The target is a MarR family winged helix-turn-helix transcriptional regulator from Gryllotalpicola.

Target sequence: MSASIDFFNELVRAEILVYNGVDARMKAEHGVTVGTIEILSLIDSTEHARVDDIVRALDLRVGTASKIIDRYASAGWVERLPNPDDRRSSWIVLTDAGAKVLAEGRPAFEASVRDLVSGLSHSELRTLRTLLVKLAASIEAGQPS

Starting minibinder: MDAEELREILRRAVRLFFSSMGFDDDEIEELIKDVDIEDLRSFGDRRALVRGLWLYDRDRRRR

Backbone model:
Amino acid sequence: MSASIDFFNELVRAEILVYNGVDARMKAEHGVTVGTIEILSLIDSTEHARVDDIVRALDLRVGTASKIIDRYASAGWVERLPNPDDRRSSWIVLTDAGAKVLAEGRPAFEASVRDLVSGLSHSELRTLRTLLVKLAASIEAGQPS
Amino acid sequence: MDAEELREILRRAVRLFFSSMGFDDDEIEELIKDVDIEDLRSFGDRRALVRGLWLYDRDRRRR
């Protein structure tokens, strides 16, 4: 198997192991999933968040993004508010309960990731991050030869 | 890979995605009961697709 195919396979495997490990810890210790924290964080960091912001950030269909928001509203974590600038869309905001979930979930997420990658030294992790950033930038520019 | 294998990979990816968004198993099964397979293919979460492929391949080897 070529070095490029080996790299691809190991990248995929590492992502699966890290994501599943973090998600399992988050669910067991805090009753929330990684994706929940991602969505609540997006809403918190976006001025006047709307369903379209979630669509763009996660590359989802509008109907799928809307179902996720409805689920979080039913959980009491978010609410839809009237958008005075466009009656066909709603602003999405965190409730106090949603803000609390996010405030507790962020440090738990960070700690879980830190534990799962602790087999790498700080230097190794820094190098890996630099190389992943470089790779992503090269791909986005559309020019690796 | 035949069409049935692709459908199974996509179904696993959709289950993983909604599970990661906090949906429980009953909610997920209702969501995917009537889902058009073409809608699954336009589903944008690449991490869920990669995990779905990994689970499908793992379960095939266990058989």

Every structure and every effect on binding described here is predicted by computation, not measured.

## Trial 1: Position 58

What does Arg58Lys, in the binder's fourth helix, do to the starting design?

Prediction: The change is tolerated, scoring about level with the start. Neither side chain holds a steady contact with the target, and a new hydrogen bond from the binder's Gly22 backbone to target Thr33 brings no clear benefit. The starting design remains the parent, the best so far, on which the next trial builds.

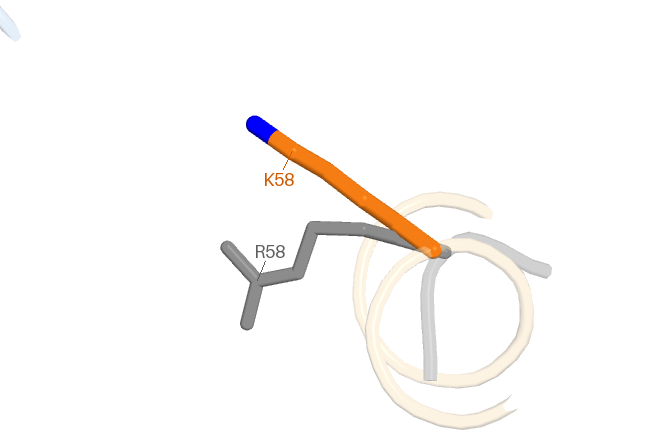
Arg58Lys, with the old side chain gray and the new one orange; target residues, otherwise blue, are too distant to appear. Each close-up shows one of several predicted models, with close polar atoms joined by dashes; the description keeps to bonds found in a majority of the models.

## Trial 2: Positions 21, 27 and 43

How does the binder fare with Met21Thr, Glu27Asn and Phe43His, one in each of its first three helices?

Prediction: It scores far below the parent. Met21 had nestled against target Gly35, Ile39 and Ile68, Glu27 had paired with target Arg71, and Phe43 had rested on target Thr64. The variant cannot be placed reliably, so blaming the loss of nonpolar bulk and negative charge is an inference.

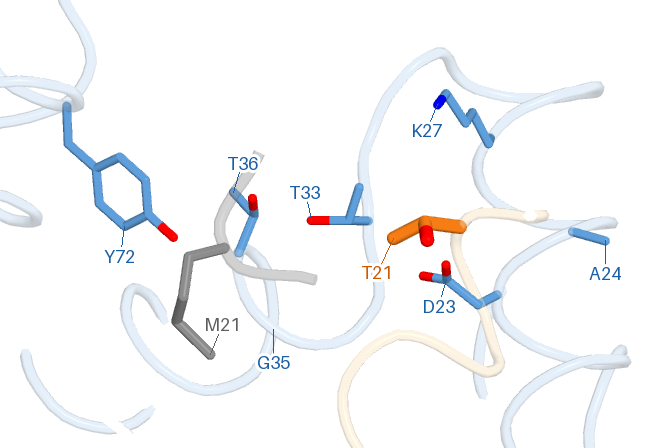
Met21Thr, overlaid on the parent's pose, near target Thr33, Gly35, Thr36 and Tyr72.

## Trial 3: Positions 22, 27 and 45

What follows from the loop changes Gly22Ser and Asp45Met, together with Glu27Asp in helix 2?

Prediction: The modelled interface deteriorates sharply, leaving no dependable binding geometry. The parent's Gly22 backbone and Glu27 side chain both engage target Arg71, while its Asp45 has no steady partner. Serine may restrict a turn that glycine allows, and aspartate shortens the acid's reach, but neither effect is isolated.

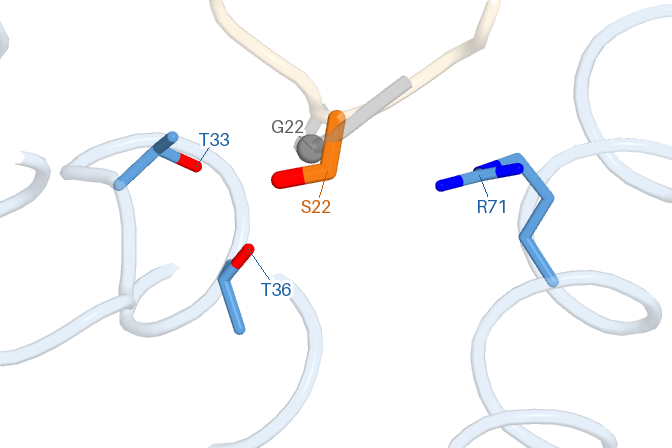
Gly22Ser beside target Thr33, Thr36 and Arg71.

## Trial 4: Positions 21, 43 and 51

Where do Met21Trp in helix 1, Phe43Tyr in helix 3 and Arg51Ile in helix 4 leave the design?

Prediction: It is inferior by the score, and its placement is uncertain. Isoleucine cannot reproduce Arg51's salt bridge to target Glu15, and a rigid tryptophan may fit poorly where flexible methionine lay against target Gly35, Ile39 and Ile68.

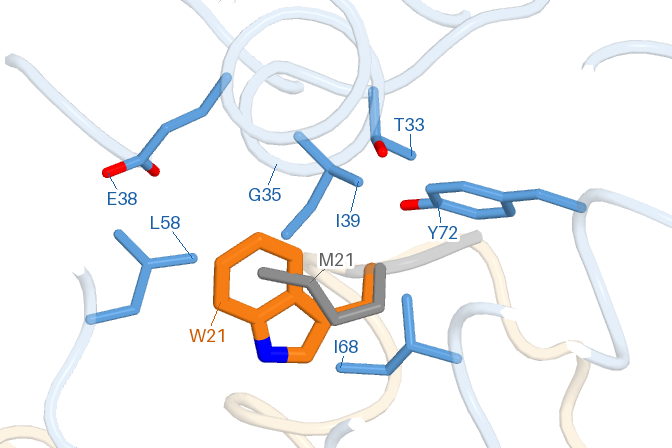
Met21Trp among target Gly35, Ile39, Ile68 and Tyr72.

## Trial 5: Positions 17, 18 and 51

Suppose helix 1 takes Phe17Gly and Phe18Tyr, and helix 4 takes Arg51Val. What happens?

Prediction: The set is predicted to be severely damaging, and no trustworthy arrangement emerges. In the parent, Phe17 covers target Leu60 and Ile68, and Phe18 meets target Thr64. Glycine removes a ring and tends to loosen helices, while valine forfeits the charge pairing with target Glu15. Any of these changes could contribute.

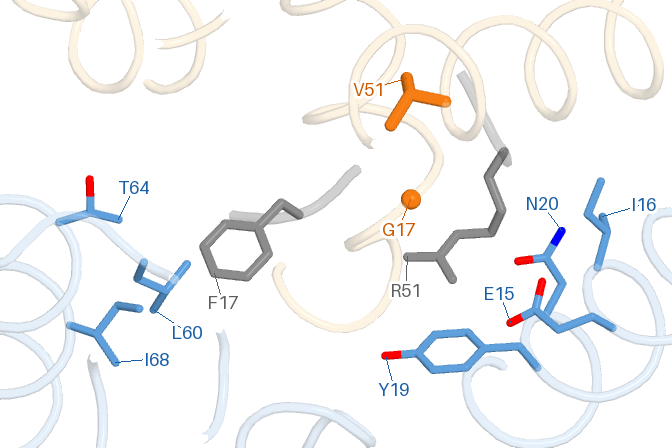
Arg51Val and Phe17Gly, superimposed on the parent's pose, with target Glu15, Ile16, Leu60 and Ile68.

## Trial 6: Positions 16, 24 and 44

What comes of Leu16Trp in helix 1, with Asp24Thr and Gly44Val in the loops?

Prediction: The modelled interface improves, and all three changes are carried forward. Leu16 had no steady contact, whereas tryptophan lies against target Tyr19 and hydrogen-bonds to target Asn20, as its broad ring and NH group allow. Thr24 only grazes target Arg71, and Val44 loses glycine's faint touch on target Asp59. The binder's Gly22 backbone also gains a bond to target Thr33. Tryptophan is a plausible contributor, though it is not tested alone.

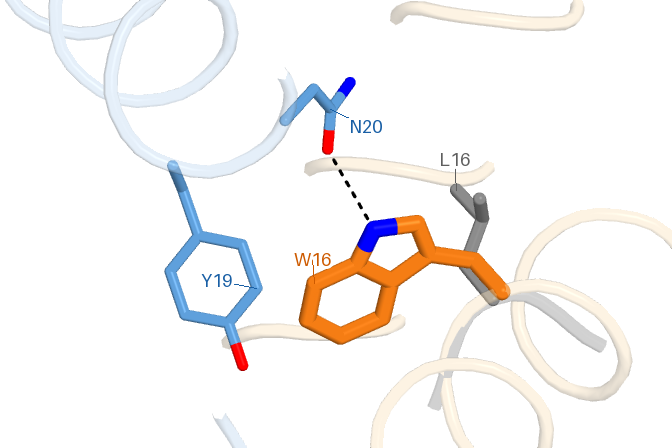
Leu16Trp with target Tyr19 and Asn20.

## Trial 7: Positions 31, 45 and 51

How does this parent respond to Leu31Ile in helix 2, Asp45Gln in a loop and Arg51Tyr in helix 4?

Prediction: The variant scores far below it and cannot be positioned with confidence. Leu31 had leaned on target Lys67, Asp45 had skimmed target residues 58 to 60, and Arg51 had bridged to target Glu15. Losing that bridge may matter, as may isoleucine's branching close to the helix backbone.

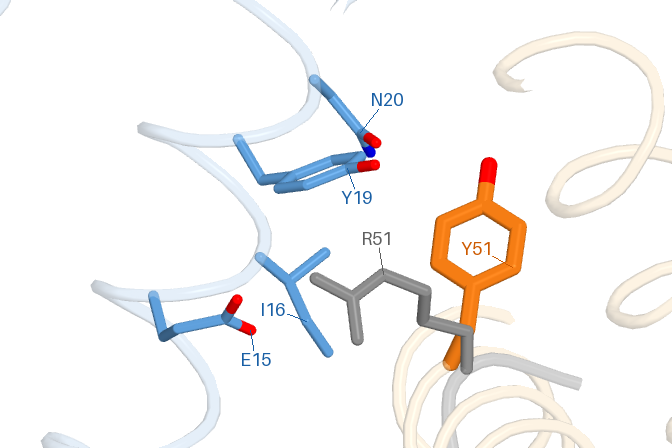
Arg51Tyr near target Glu15, Ile16, Tyr19 and Asn20.

## Trial 8: Positions 16, 44 and 45

What if Trp16Leu and Val44Gly restore two starting residues while the loop takes Asp45Tyr?

Prediction: The modelled interface deteriorates. Leucine gives up tryptophan's contacts with target Tyr19 and Asn20, Gly44 has no steady partner, and Tyr45 merely brushes target Leu60 and Thr64. Binder Ser42 also parts from target Arg61, and binder Arg51 from target Glu15. This fits a useful role for Trp16 without proving it.

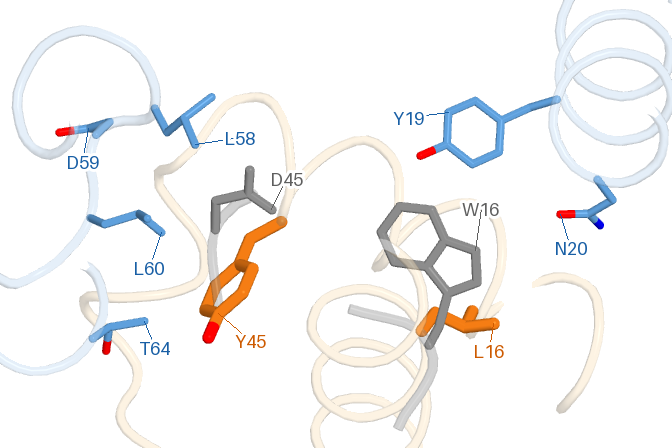
Asp45Tyr and Trp16Leu with target Tyr19, Asn20, Leu60 and Thr64.

## Trial 9: Positions 17, 19 and 45

Do Phe17Tyr and Ser19His in helix 1, combined with Asp45Gln in the loop, help or hurt?

Prediction: Together they are predicted to be damaging. Tyr17 retains target Leu60 but loses Thr64 and Ile68, and His19 lacks serine's hydrogen bond to target Lys27. Binder Trp16, Met21 and Gly22 shed hydrogen bonds too. Gln45 does settle against target Leu58 and bond to its backbone, apparently without offsetting the losses.

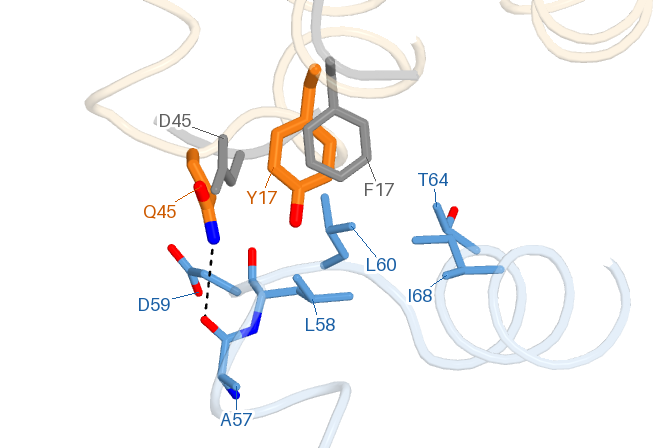
Phe17Tyr and Asp45Gln with target Leu58, Leu60, Thr64 and Ile68.

## Trial 10: Position 31

What does Leu31Phe do on its own in helix 2?

Prediction: It is tolerated, scoring much like the parent, and is not kept. Phenylalanine rests on target Lys67 as leucine did, and binder Phe18 and Phe23 now reach that lysine too. Its long hydrocarbon stem seems to accept either nonpolar partner.

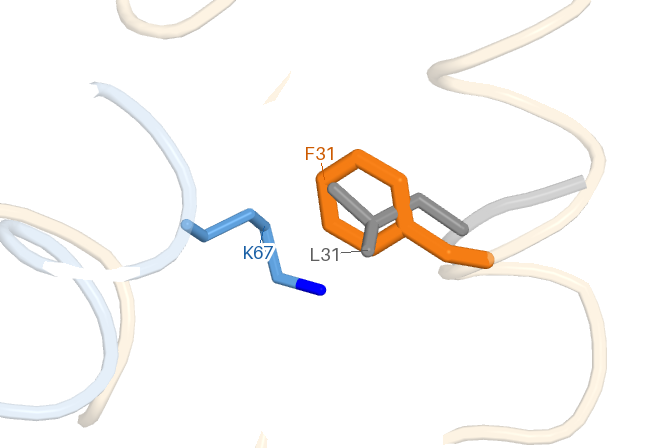
Leu31Phe beside target Lys67.

## Trial 11: Positions 45, 47 and 51

What is the effect of Asp45Arg in the loop, with Arg47Tyr and Arg51Tyr in helix 4?

Prediction: The result is inferior by the score. The parent's Arg47 and Arg51 form salt bridges with target Glu38 and Glu15, respectively, whereas none of the new side chains finds a steady partner. Binder Phe43 and Val50 gain packing on target Leu60 and Ile16, but this acidic part of the target appears to prefer positive charge on helix 4.

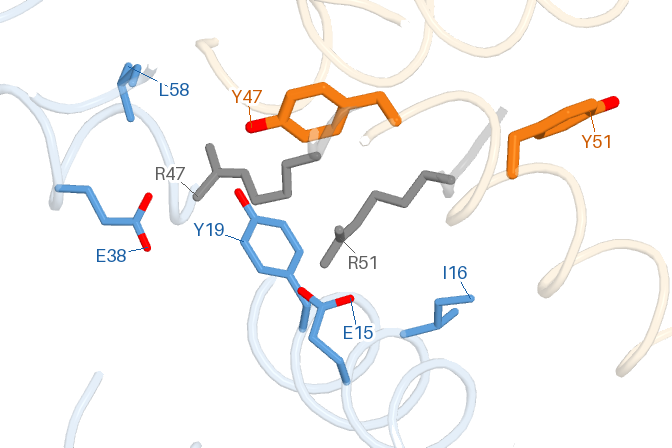
Arg51Tyr and Arg47Tyr with target Glu15, Ile16, Tyr19 and Glu38.

## Trial 12: Positions 17, 19 and 27

How do Phe17Tyr and Ser19Arg in helix 1 play out alongside Glu27Asp in helix 2?

Prediction: The design scores below the parent. Tyr17 loses target Thr64, and Arg19 gives up serine's bond to target Lys27. Asp27 preserves the salt bridge with target Arg71 but, being shorter, no longer lies along it. Backbone bonds from binder Met21 and Gly22 to target Thr36 and Thr33 also vanish, suggesting that the end of helix 1 sits less well.

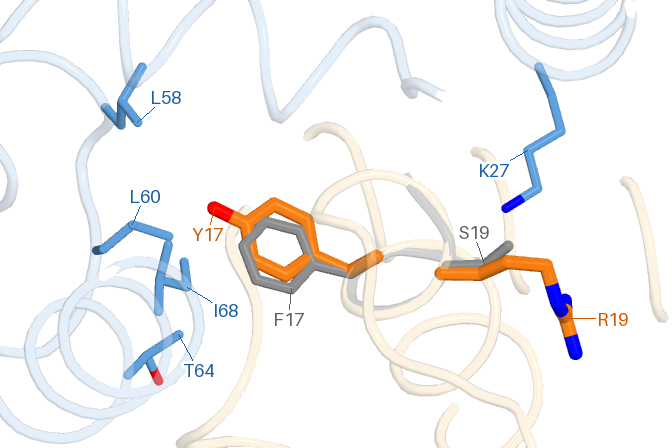
Phe17Tyr and Ser19Arg with target Lys27, Leu60, Thr64 and Ile68.

## Trial 13: Positions 16, 17 and 27

What happens when Trp16Phe and Phe17Trp swap neighbouring rings in helix 1, and helix 2 takes Glu27Met?

Prediction: The modelled interface deteriorates greatly, with no convincing placement. Phenylalanine cannot donate Trp16's hydrogen bond to target Asn20, and methionine cannot form a salt bridge with target Arg71. A larger ring at binder position 17 might also crowd target Leu60, Thr64 and Ile68.

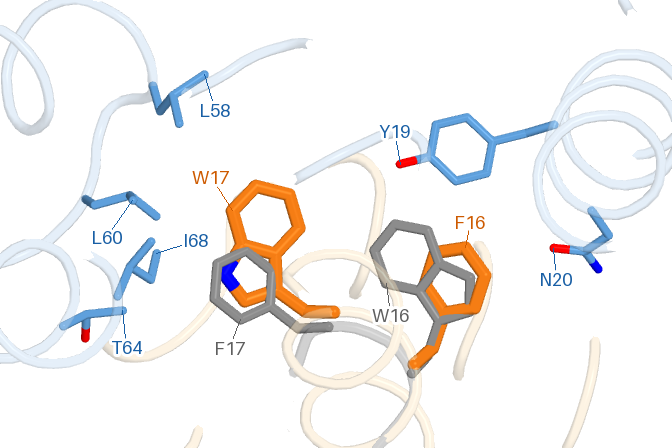
Phe17Trp and Trp16Phe with target Tyr19, Asn20, Leu60 and Ile68.

## Trial 14: Position 45

What does Asp45Asn do on its own in the loop before helix 4?

Prediction: It is predicted to be highly advantageous, and it joins the parent. Aspartate only skimmed target Leu58, Asp59 and Leu60. Asparagine hydrogen-bonds to the backbone of that Leu58 and sits against the other two. Its amide is similar in size but can donate a hydrogen bond, and dropping the charge probably relieves repulsion from target Asp59. Here the credit belongs to a single change.

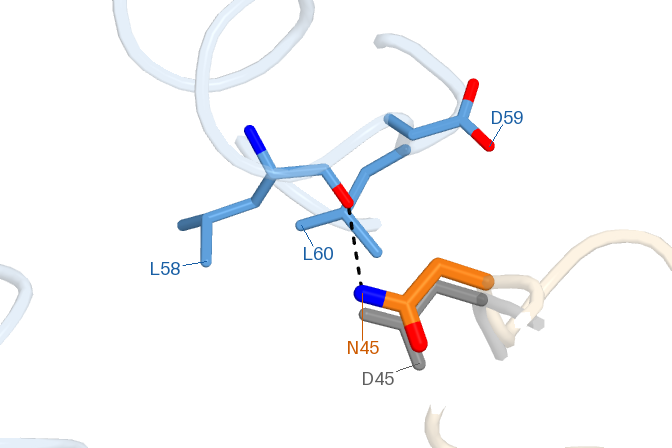
Asp45Asn beside target Leu58, Asp59 and Leu60.

## Trial 15: Positions 17, 23 and 31

Where do Phe17Tyr in helix 1, Phe23Met in the following loop and Leu31Pro in helix 2 lead?

Prediction: The variant is far inferior by the score, and its position on the target is unresolved. The parent's Phe17 and Phe23 share target Ile68, while its Leu31 meets target Lys67. Altering both rings may disturb this cluster, and proline could disrupt helix 2.

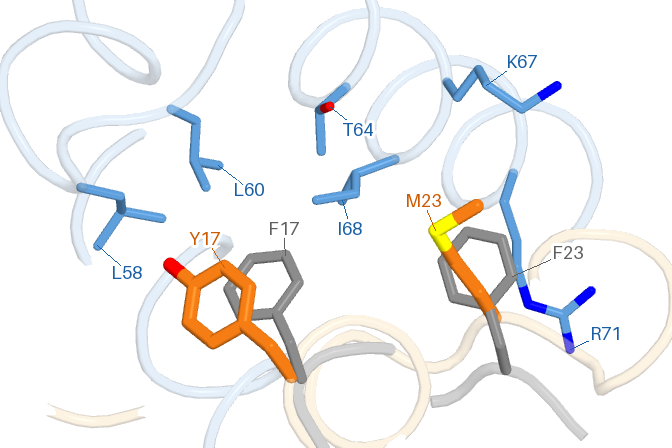
Phe17Tyr and Phe23Met with target Leu60, Thr64, Ile68 and Arg71.

## Trial 16: Positions 18, 27 and 31

How does the binder take Phe18Ala in helix 1, with Glu27Leu and Leu31Met in helix 2?

Prediction: It scores far below the parent. Ala18 no longer reaches target Thr64, Leu27 trades a salt bridge for a glancing touch on target Arg71, and Met31 lets go of target Lys67. Binder Gly22 loses its bond to target Thr33 as well. Although binder Phe43 gains contact with target Thr64, the hold on that target helix appears weakened in the model.

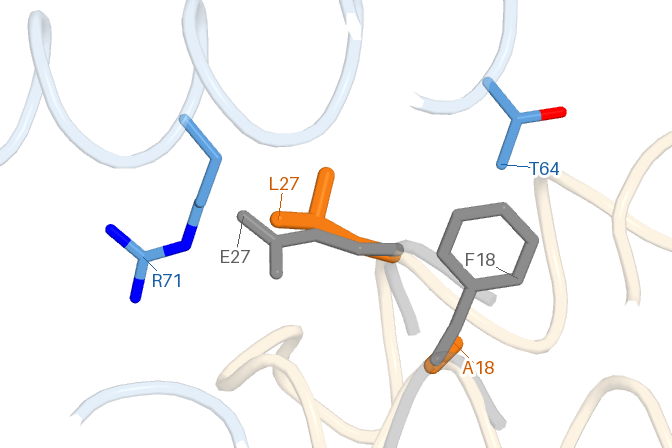
Glu27Leu and Phe18Ala with target Thr64 and Arg71.

## Trial 17: Positions 39, 43 and 46

What results from Asp39Glu and Phe43Leu in helix 3, with Arg46Pro at the start of helix 4?

Prediction: The design is superior by the score and becomes the parent. Leu43 keeps the backbone hydrogen bond to target Thr64 and adds packing against target Lys67. Pro46 rests on target Asp59, which arginine scarcely reached, while binder position 39 still has no steady contact. Proline often suits a helix's first turn, though no change is isolated here. The gain comes despite binder Phe17 losing target Thr64 and binder Arg47 losing its bridge to target Glu38.

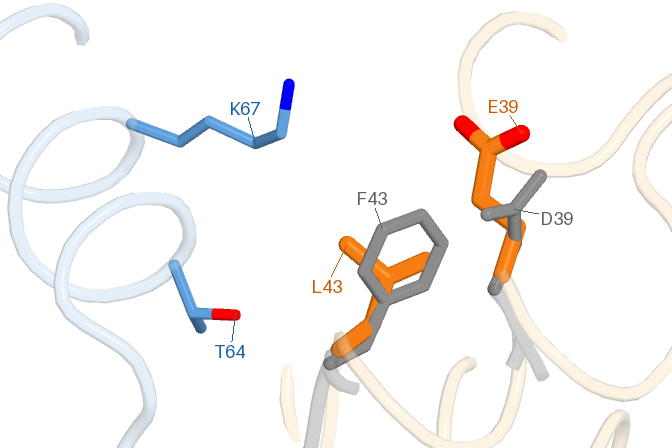
Phe43Leu and Asp39Glu with target Thr64 and Lys67.

## Trial 18: Positions 20, 23 and 44

What do Ser20Asp in helix 1 and the loop changes Phe23Tyr and Val44Pro bring?

Prediction: They are predicted to be very damaging, and no reliable complex emerges. Ser20 had tucked against target Tyr19, its backbone bonded to target Thr33 and Gly35, so a charge may be hard to accommodate there. Tyr23 adds a hydroxyl to the ring that met target Ile68 and Arg71, and Pro44 may distort a loop where valine only grazed target Leu60.

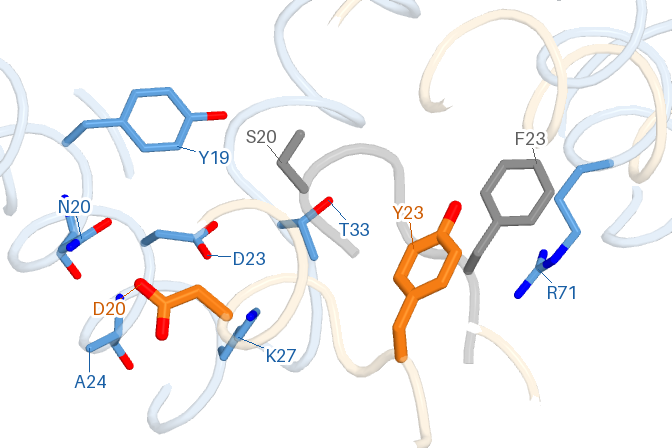
Ser20Asp and Phe23Tyr, overlaid on the parent's pose, with target Tyr19, Asp23, Thr33 and Arg71.

## What the target wants

The best design comes from trial 17 and scores far above the start, with a confidently modelled interface. It carries Leu16Trp, Asp24Thr, Asp39Glu, Phe43Leu, Gly44Val, Asp45Asn and Arg46Pro.

Final sequence: MDAEELREILRRAVRWFFSSMGFTDDEIEELIKDVDIEELRSLVNPRALVRGLWLYDRDRRRR

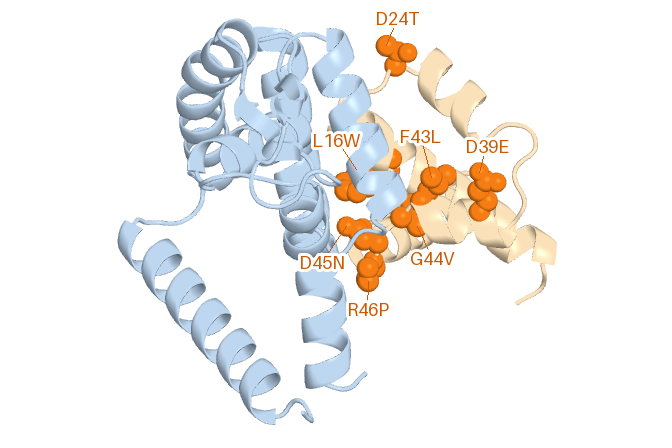
The final complex, with the target pale blue, the binder pale orange and side chains that differ from the start as orange spheres.

The predictions favor a nonpolar core of binder Phe17, Met21 and Phe23 around target Ile68, flanked by Phe18 on target Thr64 and by Leu31 and Leu43 on target Lys67. Phenylalanine also serves at position 31. The binder's small Ser20 and Gly22 supply backbone hydrogen bonds, and its Trp16 covers target Tyr19.

Around that core, they favor complementary charges, with binder Glu27 facing target Arg71 and binder Arg47 and Arg51 facing target Glu15. The clearest single lesson is to offer the target's Leu58 to Leu60 stretch a compact, neutral hydrogen-bond donor, Asn45.

They disfavor combinations that remove those charges, replace the binder's Phe17 or Met21, or enlarge its Ser20 or Gly22. Because such changes always came in groups, the cost of each remains an inference.